# A minibinder against a Sphingobacterium ankyrin repeat protein

The target is an ankyrin repeat domain-containing protein from Sphingobacterium.

Target sequence: MELVDVFNRYHGTALIPACERGHLEVVHVLANTEGFPIDHVNRLGWTALMEAVILGDGSQKYSNIVRTLIDAGCNIHIADHEKITPIQHARNKGYSAIVQLLEQTATW

Starting binder: MNKKLKKVYDFAKEILIEDLGYTEEEAEALIDYFIKRFAEELGDEGEDEESKEKKMQLALVALLSKIADALD

Every structure and binding outcome described here comes from computation, not experiment.

## Binder helix 1 and the middle of helix 3

The first variant combined F11E with K66I, and predicted affinity decreased sharply, leaving no reliable pose. In helix 1, binder Phe11 had rested against target Pro17, Ala18, Arg21, His23 and Val26, while Lys66 in helix 3 hydrogen-bonded to target Tyr10. Glutamate probably suited that partly nonpolar patch poorly, but isoleucine also lacked lysine's bonding group, so either swap could have been responsible.

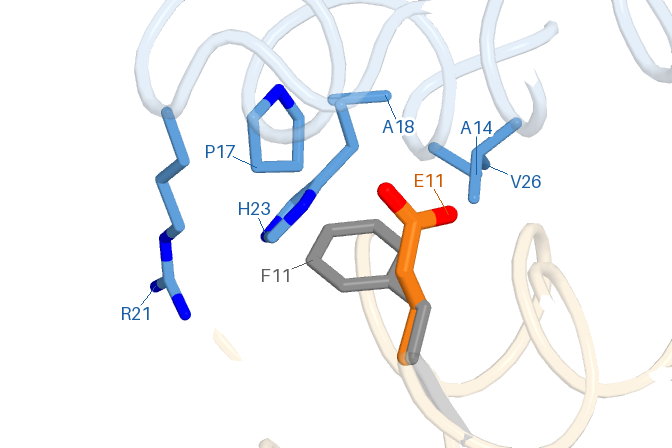
F11E overlaid on the earlier pose near target Pro17, Ala18, His23 and Val26, with the old side chain gray, the new one orange and target residues blue. These views use one predicted model apiece and draw its polar contacts as dashes; only those that persist from model to model count as bonds in the text.

L58A also decreased predicted affinity steeply. Binder Leu58, in helix 3, had touched target Leu3, and with alanine the complex could not be placed confidently. The leucine's bulk may have supported the interface, the binder's fold or both.

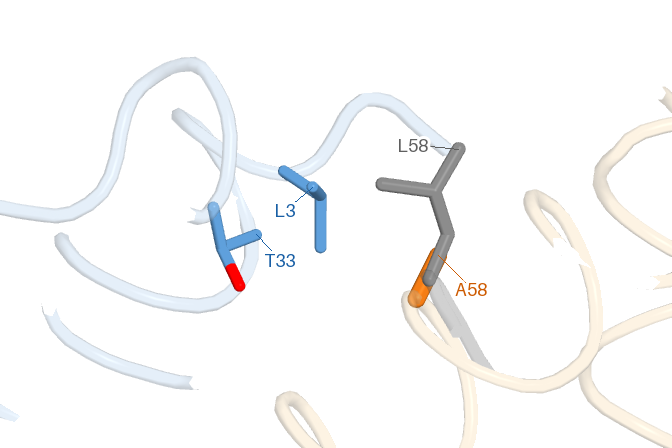
L58A beside target Leu3 and Thr33.

With V61I, predicted affinity increased. Binder Val61 had met target Phe7, Leu30, Thr33 and Phe36; isoleucine gave up Phe36 but reached Leu3 and Val29. Its extra carbon plausibly filled this hydrophobic surface better, although binder Gln57 lost its hydrogen bond to target Thr33. This variant became the incumbent, the best design so far and the basis for further swaps.

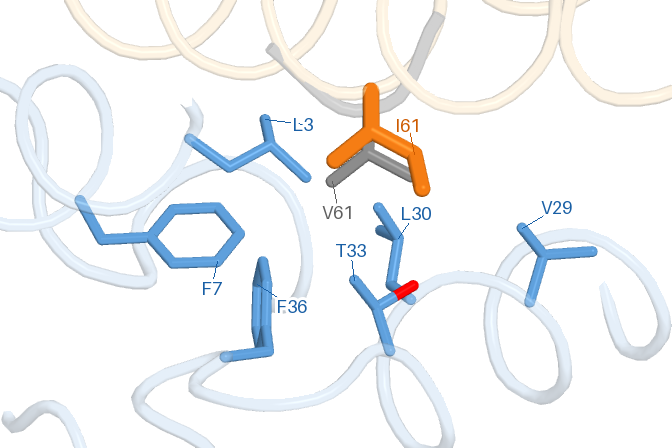
V61I among target Leu3, Phe7, Val29, Leu30, Thr33 and Phe36.

Pairing F11S with F38W produced a large decrease in predicted affinity and no dependable pose. Serine removed the binder's ring from target Pro17, Ala18, His23 and Val26, while tryptophan enlarged a helix 2 residue that had touched target Met1. This variant alone could not separate the effects.

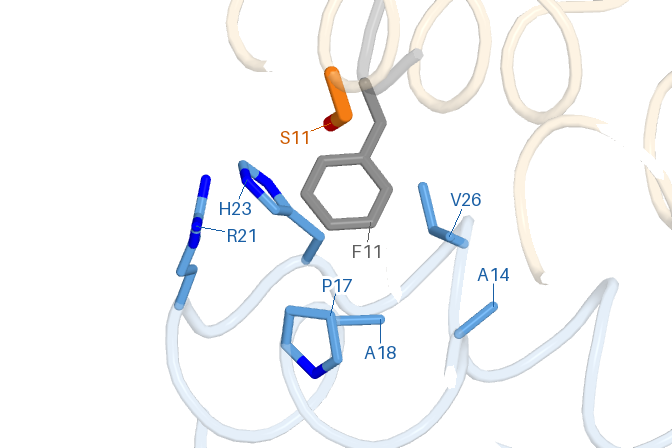
F11S overlaid on the earlier pose near target Pro17, Ala18, His23 and Val26.

A62M and K66T together decreased predicted affinity. Binder Met62 extended alanine's contact with target Val6 to Phe7 and Tyr10, while Thr66 still touched Tyr10 but lost lysine's hydrogen bond. Binder Glu41 also lost its bond to the target's Met1 backbone. The added packing apparently did not cover the losses.

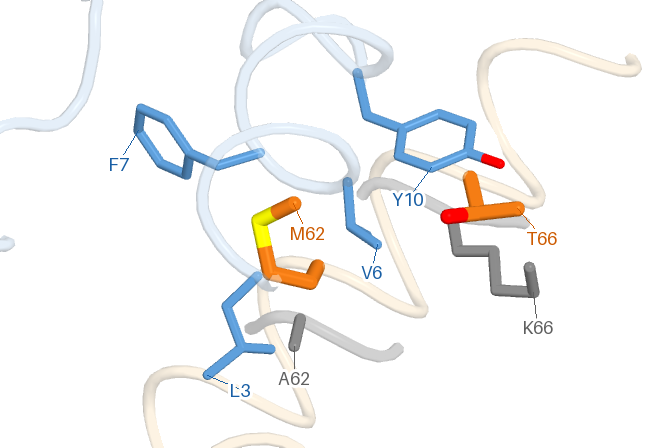
A62M and K66T near target Val6, Phe7 and Tyr10.

## The binder's tail and the target's loop around Gly12

Predicted affinity decreased greatly for F38S with D72W, and no trustworthy pose emerged. Binder Phe38 had contacted target Met1, and the terminal Asp72 had touched target Thr13 and made a backbone hydrogen bond with Arg43. Losing the ring, or trading an acid beside arginine for a bulky aromatic, could each have been costly.

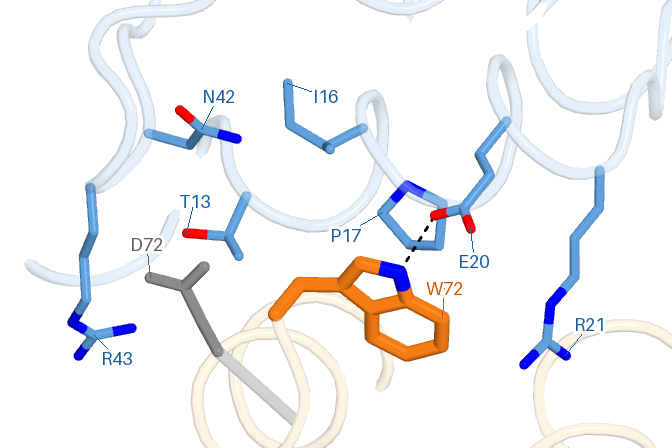
D72W near target Thr13, Asn42 and Arg43.

K7Y with S65D brought a large increase in predicted affinity. In helix 1, binder Tyr7 lay against target Glu25, as lysine had. In helix 3, Ser65 had only grazed the target, whereas Asp65 hydrogen-bonded to the backbone of target His11, Gly12, Thr13 and Ala14, where a loop enters a helix, and the pose shifted. A carboxylate is well suited to such exposed backbone NH groups, which suggested an explanation without isolating it. Both swaps entered the incumbent.

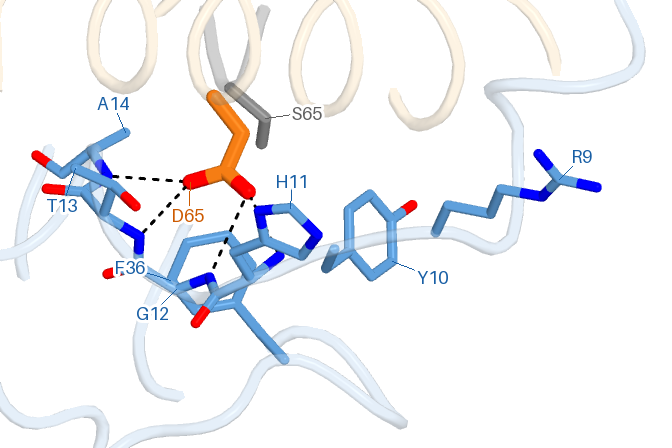
S65D beside target His11, Gly12, Thr13, Ala14 and Phe36.

## The flanks of helix 3 and neighboring helix 2

I61E decreased predicted affinity heavily, and the binding pose became uncertain. In the shifted incumbent, binder Ile61 had sat against target Tyr10, Leu30, Thr33 and Phe36. Burying a charge on this largely nonpolar surface was probably too expensive.

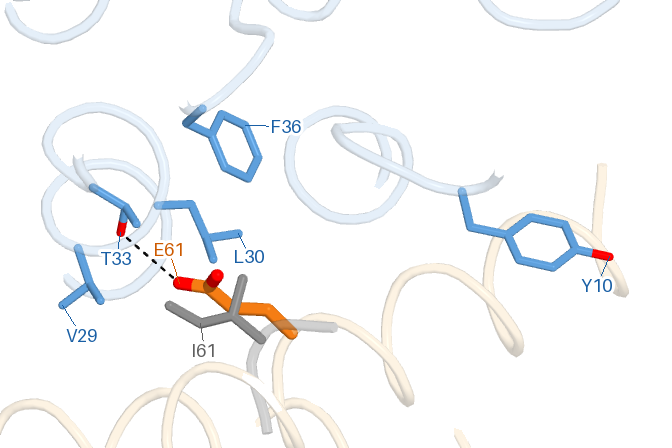
I61E among target Tyr10, Leu30, Thr33 and Phe36.

F38W alone left predicted affinity essentially unchanged, so the incumbent stayed. Both rings on binder helix 2 contacted target Phe7, though binder Leu58 lost its backbone hydrogen bond with target Tyr10. This tolerance cast suspicion on F11S in the earlier pair, although the pose had since moved.

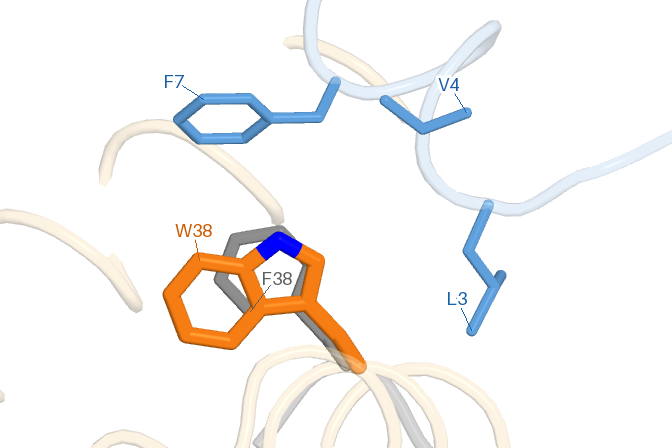
F38W near target Leu3, Val4 and Phe7.

For L71W, predicted affinity decreased sharply. Binder Leu71, at the end of helix 3, had no persistent target contact, and tryptophan merely brushed target Arg21. Elsewhere, binder Phe34 lost target Leu3, and Leu58 and Ala62 lost target Tyr10. The large ring may have disturbed how the binder's helices sat together.

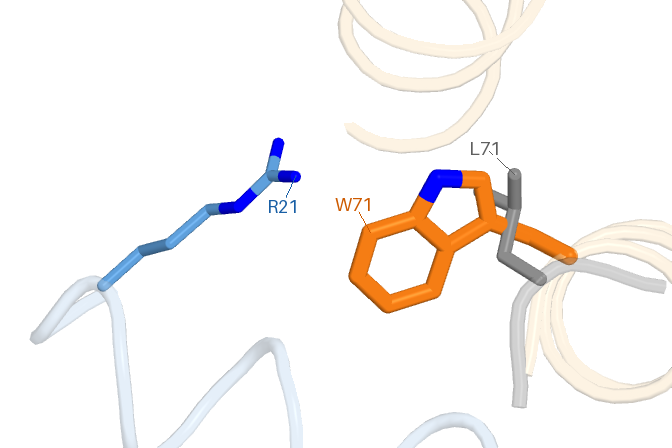
L71W near target Arg21.

The combination of A59M and D65T decreased predicted affinity by a wide margin. Binder Ala59 had grazed target Phe7, and methionine found no steady partner. Thr65 lost aspartate's bonds to the target backbone, only skimming Gly12 and Phe36, and the pose moved. Those missing bonds were the likelier cause, though the swaps were not separated.

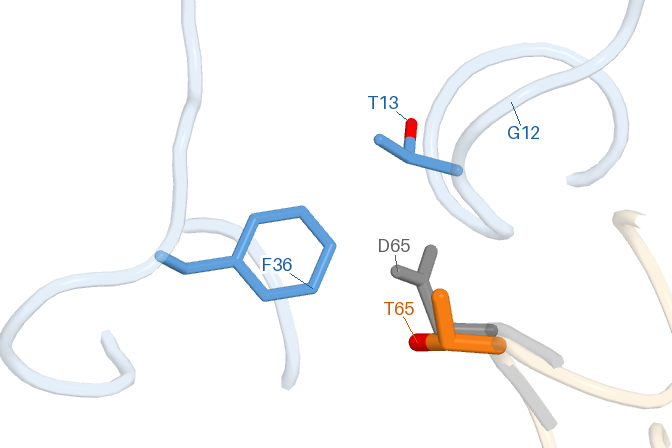
D65T near target Gly12, Thr13 and Phe36, with the old binder overlaid on the new pose.

A large decrease in predicted affinity followed L58V with D72A. Binder Leu58 had touched target Phe7 and made a backbone hydrogen bond with Tyr10; valine met Leu3 instead. Ala72 kept only faint contact with target Thr13 and Arg43, losing the backbone bond to the latter. Shortening either side chain could have loosened the fit.

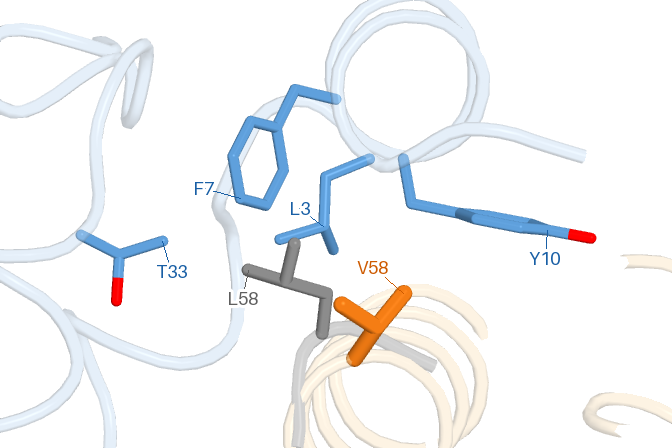
L58V near target Leu3, Phe7 and Tyr10.

## Helix 3 along target His11 to Ala14

L71I increased predicted affinity and joined the incumbent. Where leucine had lacked a steady partner, binder Ile71 just grazed target Arg21, and binder Val8 lost target Val29. The contacts did not explain the gain, since tryptophan had brushed the same arginine with the opposite result.

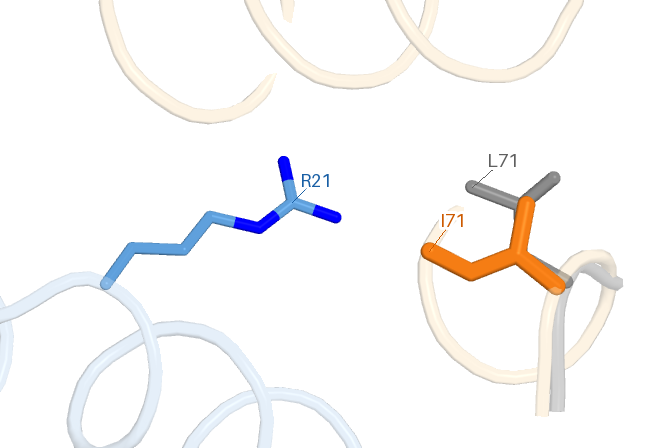
L71I near target Arg21.

Reverting position 65 with D65S decreased predicted affinity drastically. Binder Ser65 touched target Tyr10, but the bonds to the target backbone from His11 to Ala14 vanished and the pose shifted. Because Tyr7 remained, this variant isolated the aspartate's importance. As with threonine, a short neutral hydroxyl apparently could not replace the carboxylate.

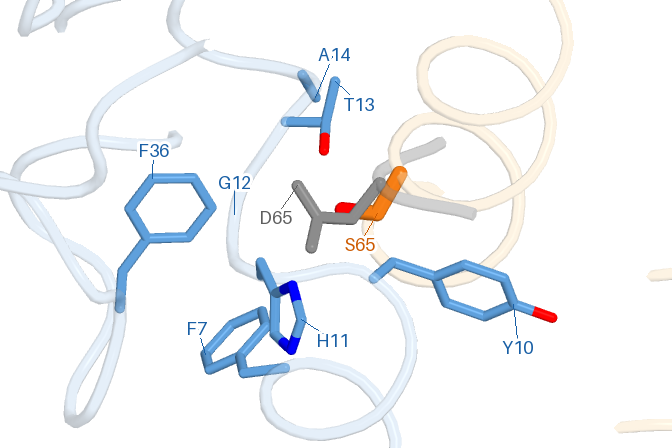
D65S beside target Tyr10, His11, Gly12, Thr13 and Ala14.

D69T gave a decrease in predicted affinity. Binder Asp69, one turn beyond Asp65, had hydrogen-bonded to target His11 and Thr13. Threonine made neither bond and leaned on target Tyr10 instead, probably a poor trade for those polar contacts.

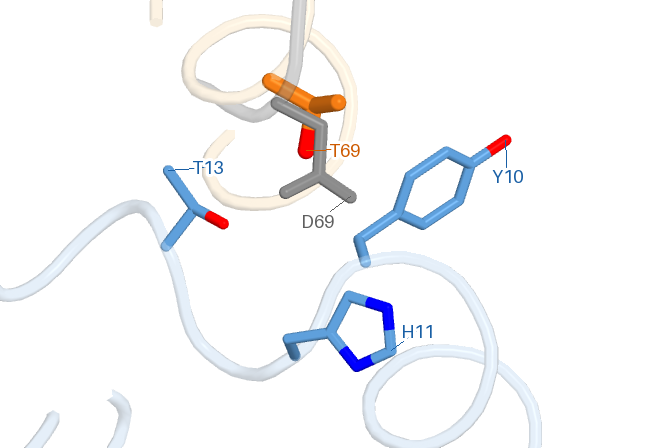
D69T near target Tyr10, His11 and Thr13.

With A68K, predicted affinity decreased steeply and no convincing pose remained. Binder Ala68 had nestled against target Thr13 and Ala14, where a long, charged lysine likely had no room.

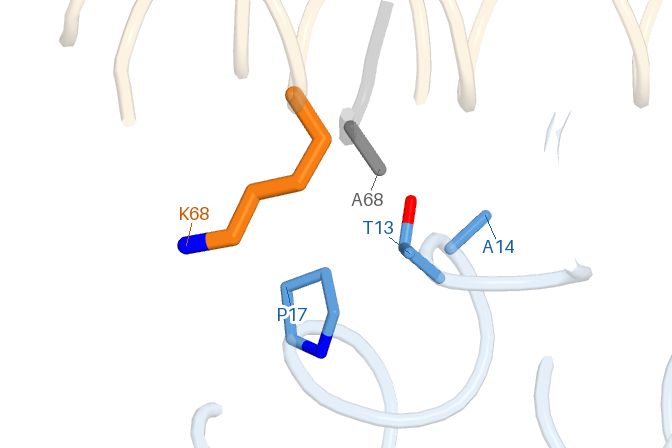
A68K against target Thr13, Ala14 and Pro17.

L64Y caused a large decrease in predicted affinity, with the complex no longer confidently modelled. Binder Leu64 had fitted against target Ala14 and Leu30. Tyrosine's rigid ring and polar hydroxyl probably suited that nonpolar space badly.

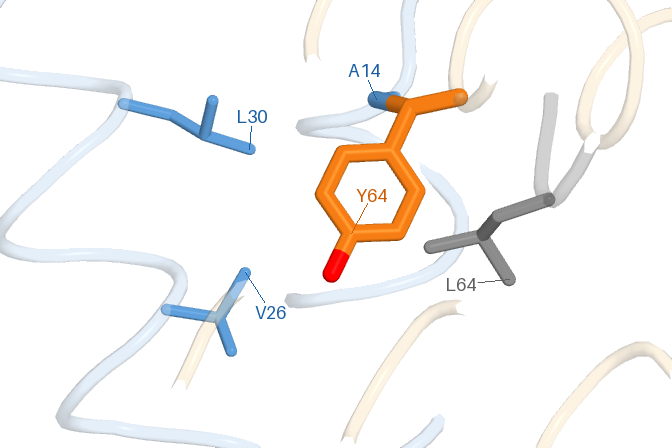
L64Y among target Ala14, Val26 and Leu30.

Predicted affinity held about level with D69E, and the incumbent was retained. Binder Glu69 kept the hydrogen bond to target His11 and touched Thr13 without bonding to it. Set beside threonine, this suggested that a carboxylate reaching His11 mattered more than its exact length.

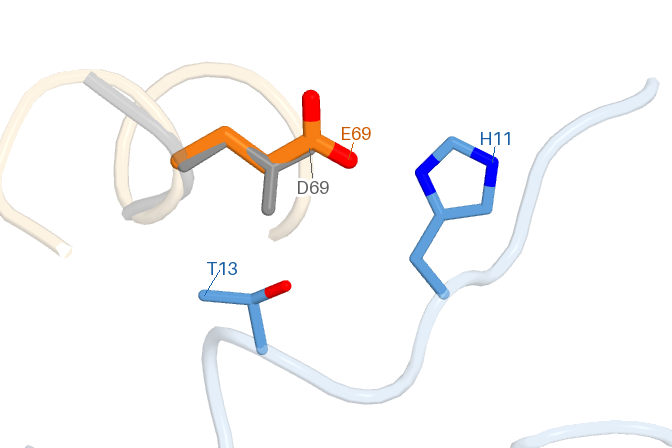
D69E beside target His11 and Thr13.

## The complete interface

The best design carried K7Y, V61I, S65D and L71I. Its modelled interface was confident, and its predicted affinity was far above that of the start.

Final binder: MNKKLKYVYDFAKEILIEDLGYTEEEAEALIDYFIKRFAEELGDEGEDEESKEKKMQLALIALLDKIADAID

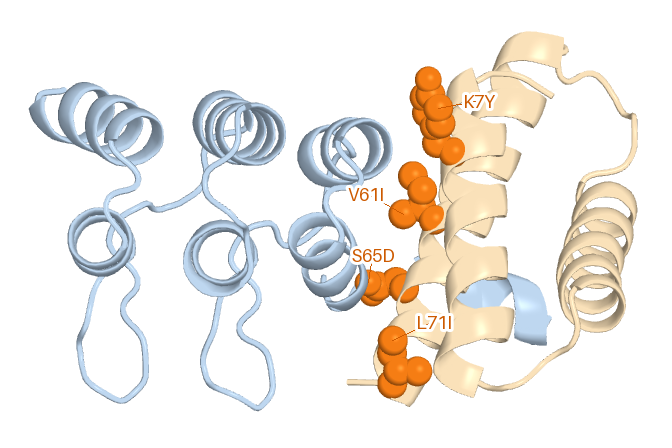
The final complex, with the target pale blue, the binder pale orange and side chains that differ from the start shown as orange spheres.

The predictions favored an interface centered on binder helix 3. Its clearest requirement was Asp65, bonded to the target backbone from His11 to Ala14, with another acid at 69 facing target His11. Around these they favored closely fitting nonpolar residues: Ile61 against target Leu30, Thr33 and Phe36, Leu64 against Ala14 and Leu30, a small Ala68, and leucine at 58. Isoleucine was preferred at 71 for unclear reasons, and either phenylalanine or tryptophan served at 38.

Binder Phe11 on the target's Pro17 and Val26 patch, and Asp72 in a salt bridge with target Arg43, looked worth keeping, though neither was changed alone. Tyr7 was never isolated either, and the salt bridges from binder Glu14 and Asp19 to target Arg21 went untested. The predictions argued against short hydroxyl side chains at 65 or 69, a negative charge at 61, shrinking 58, and bulky replacements at 64, 68 or 71.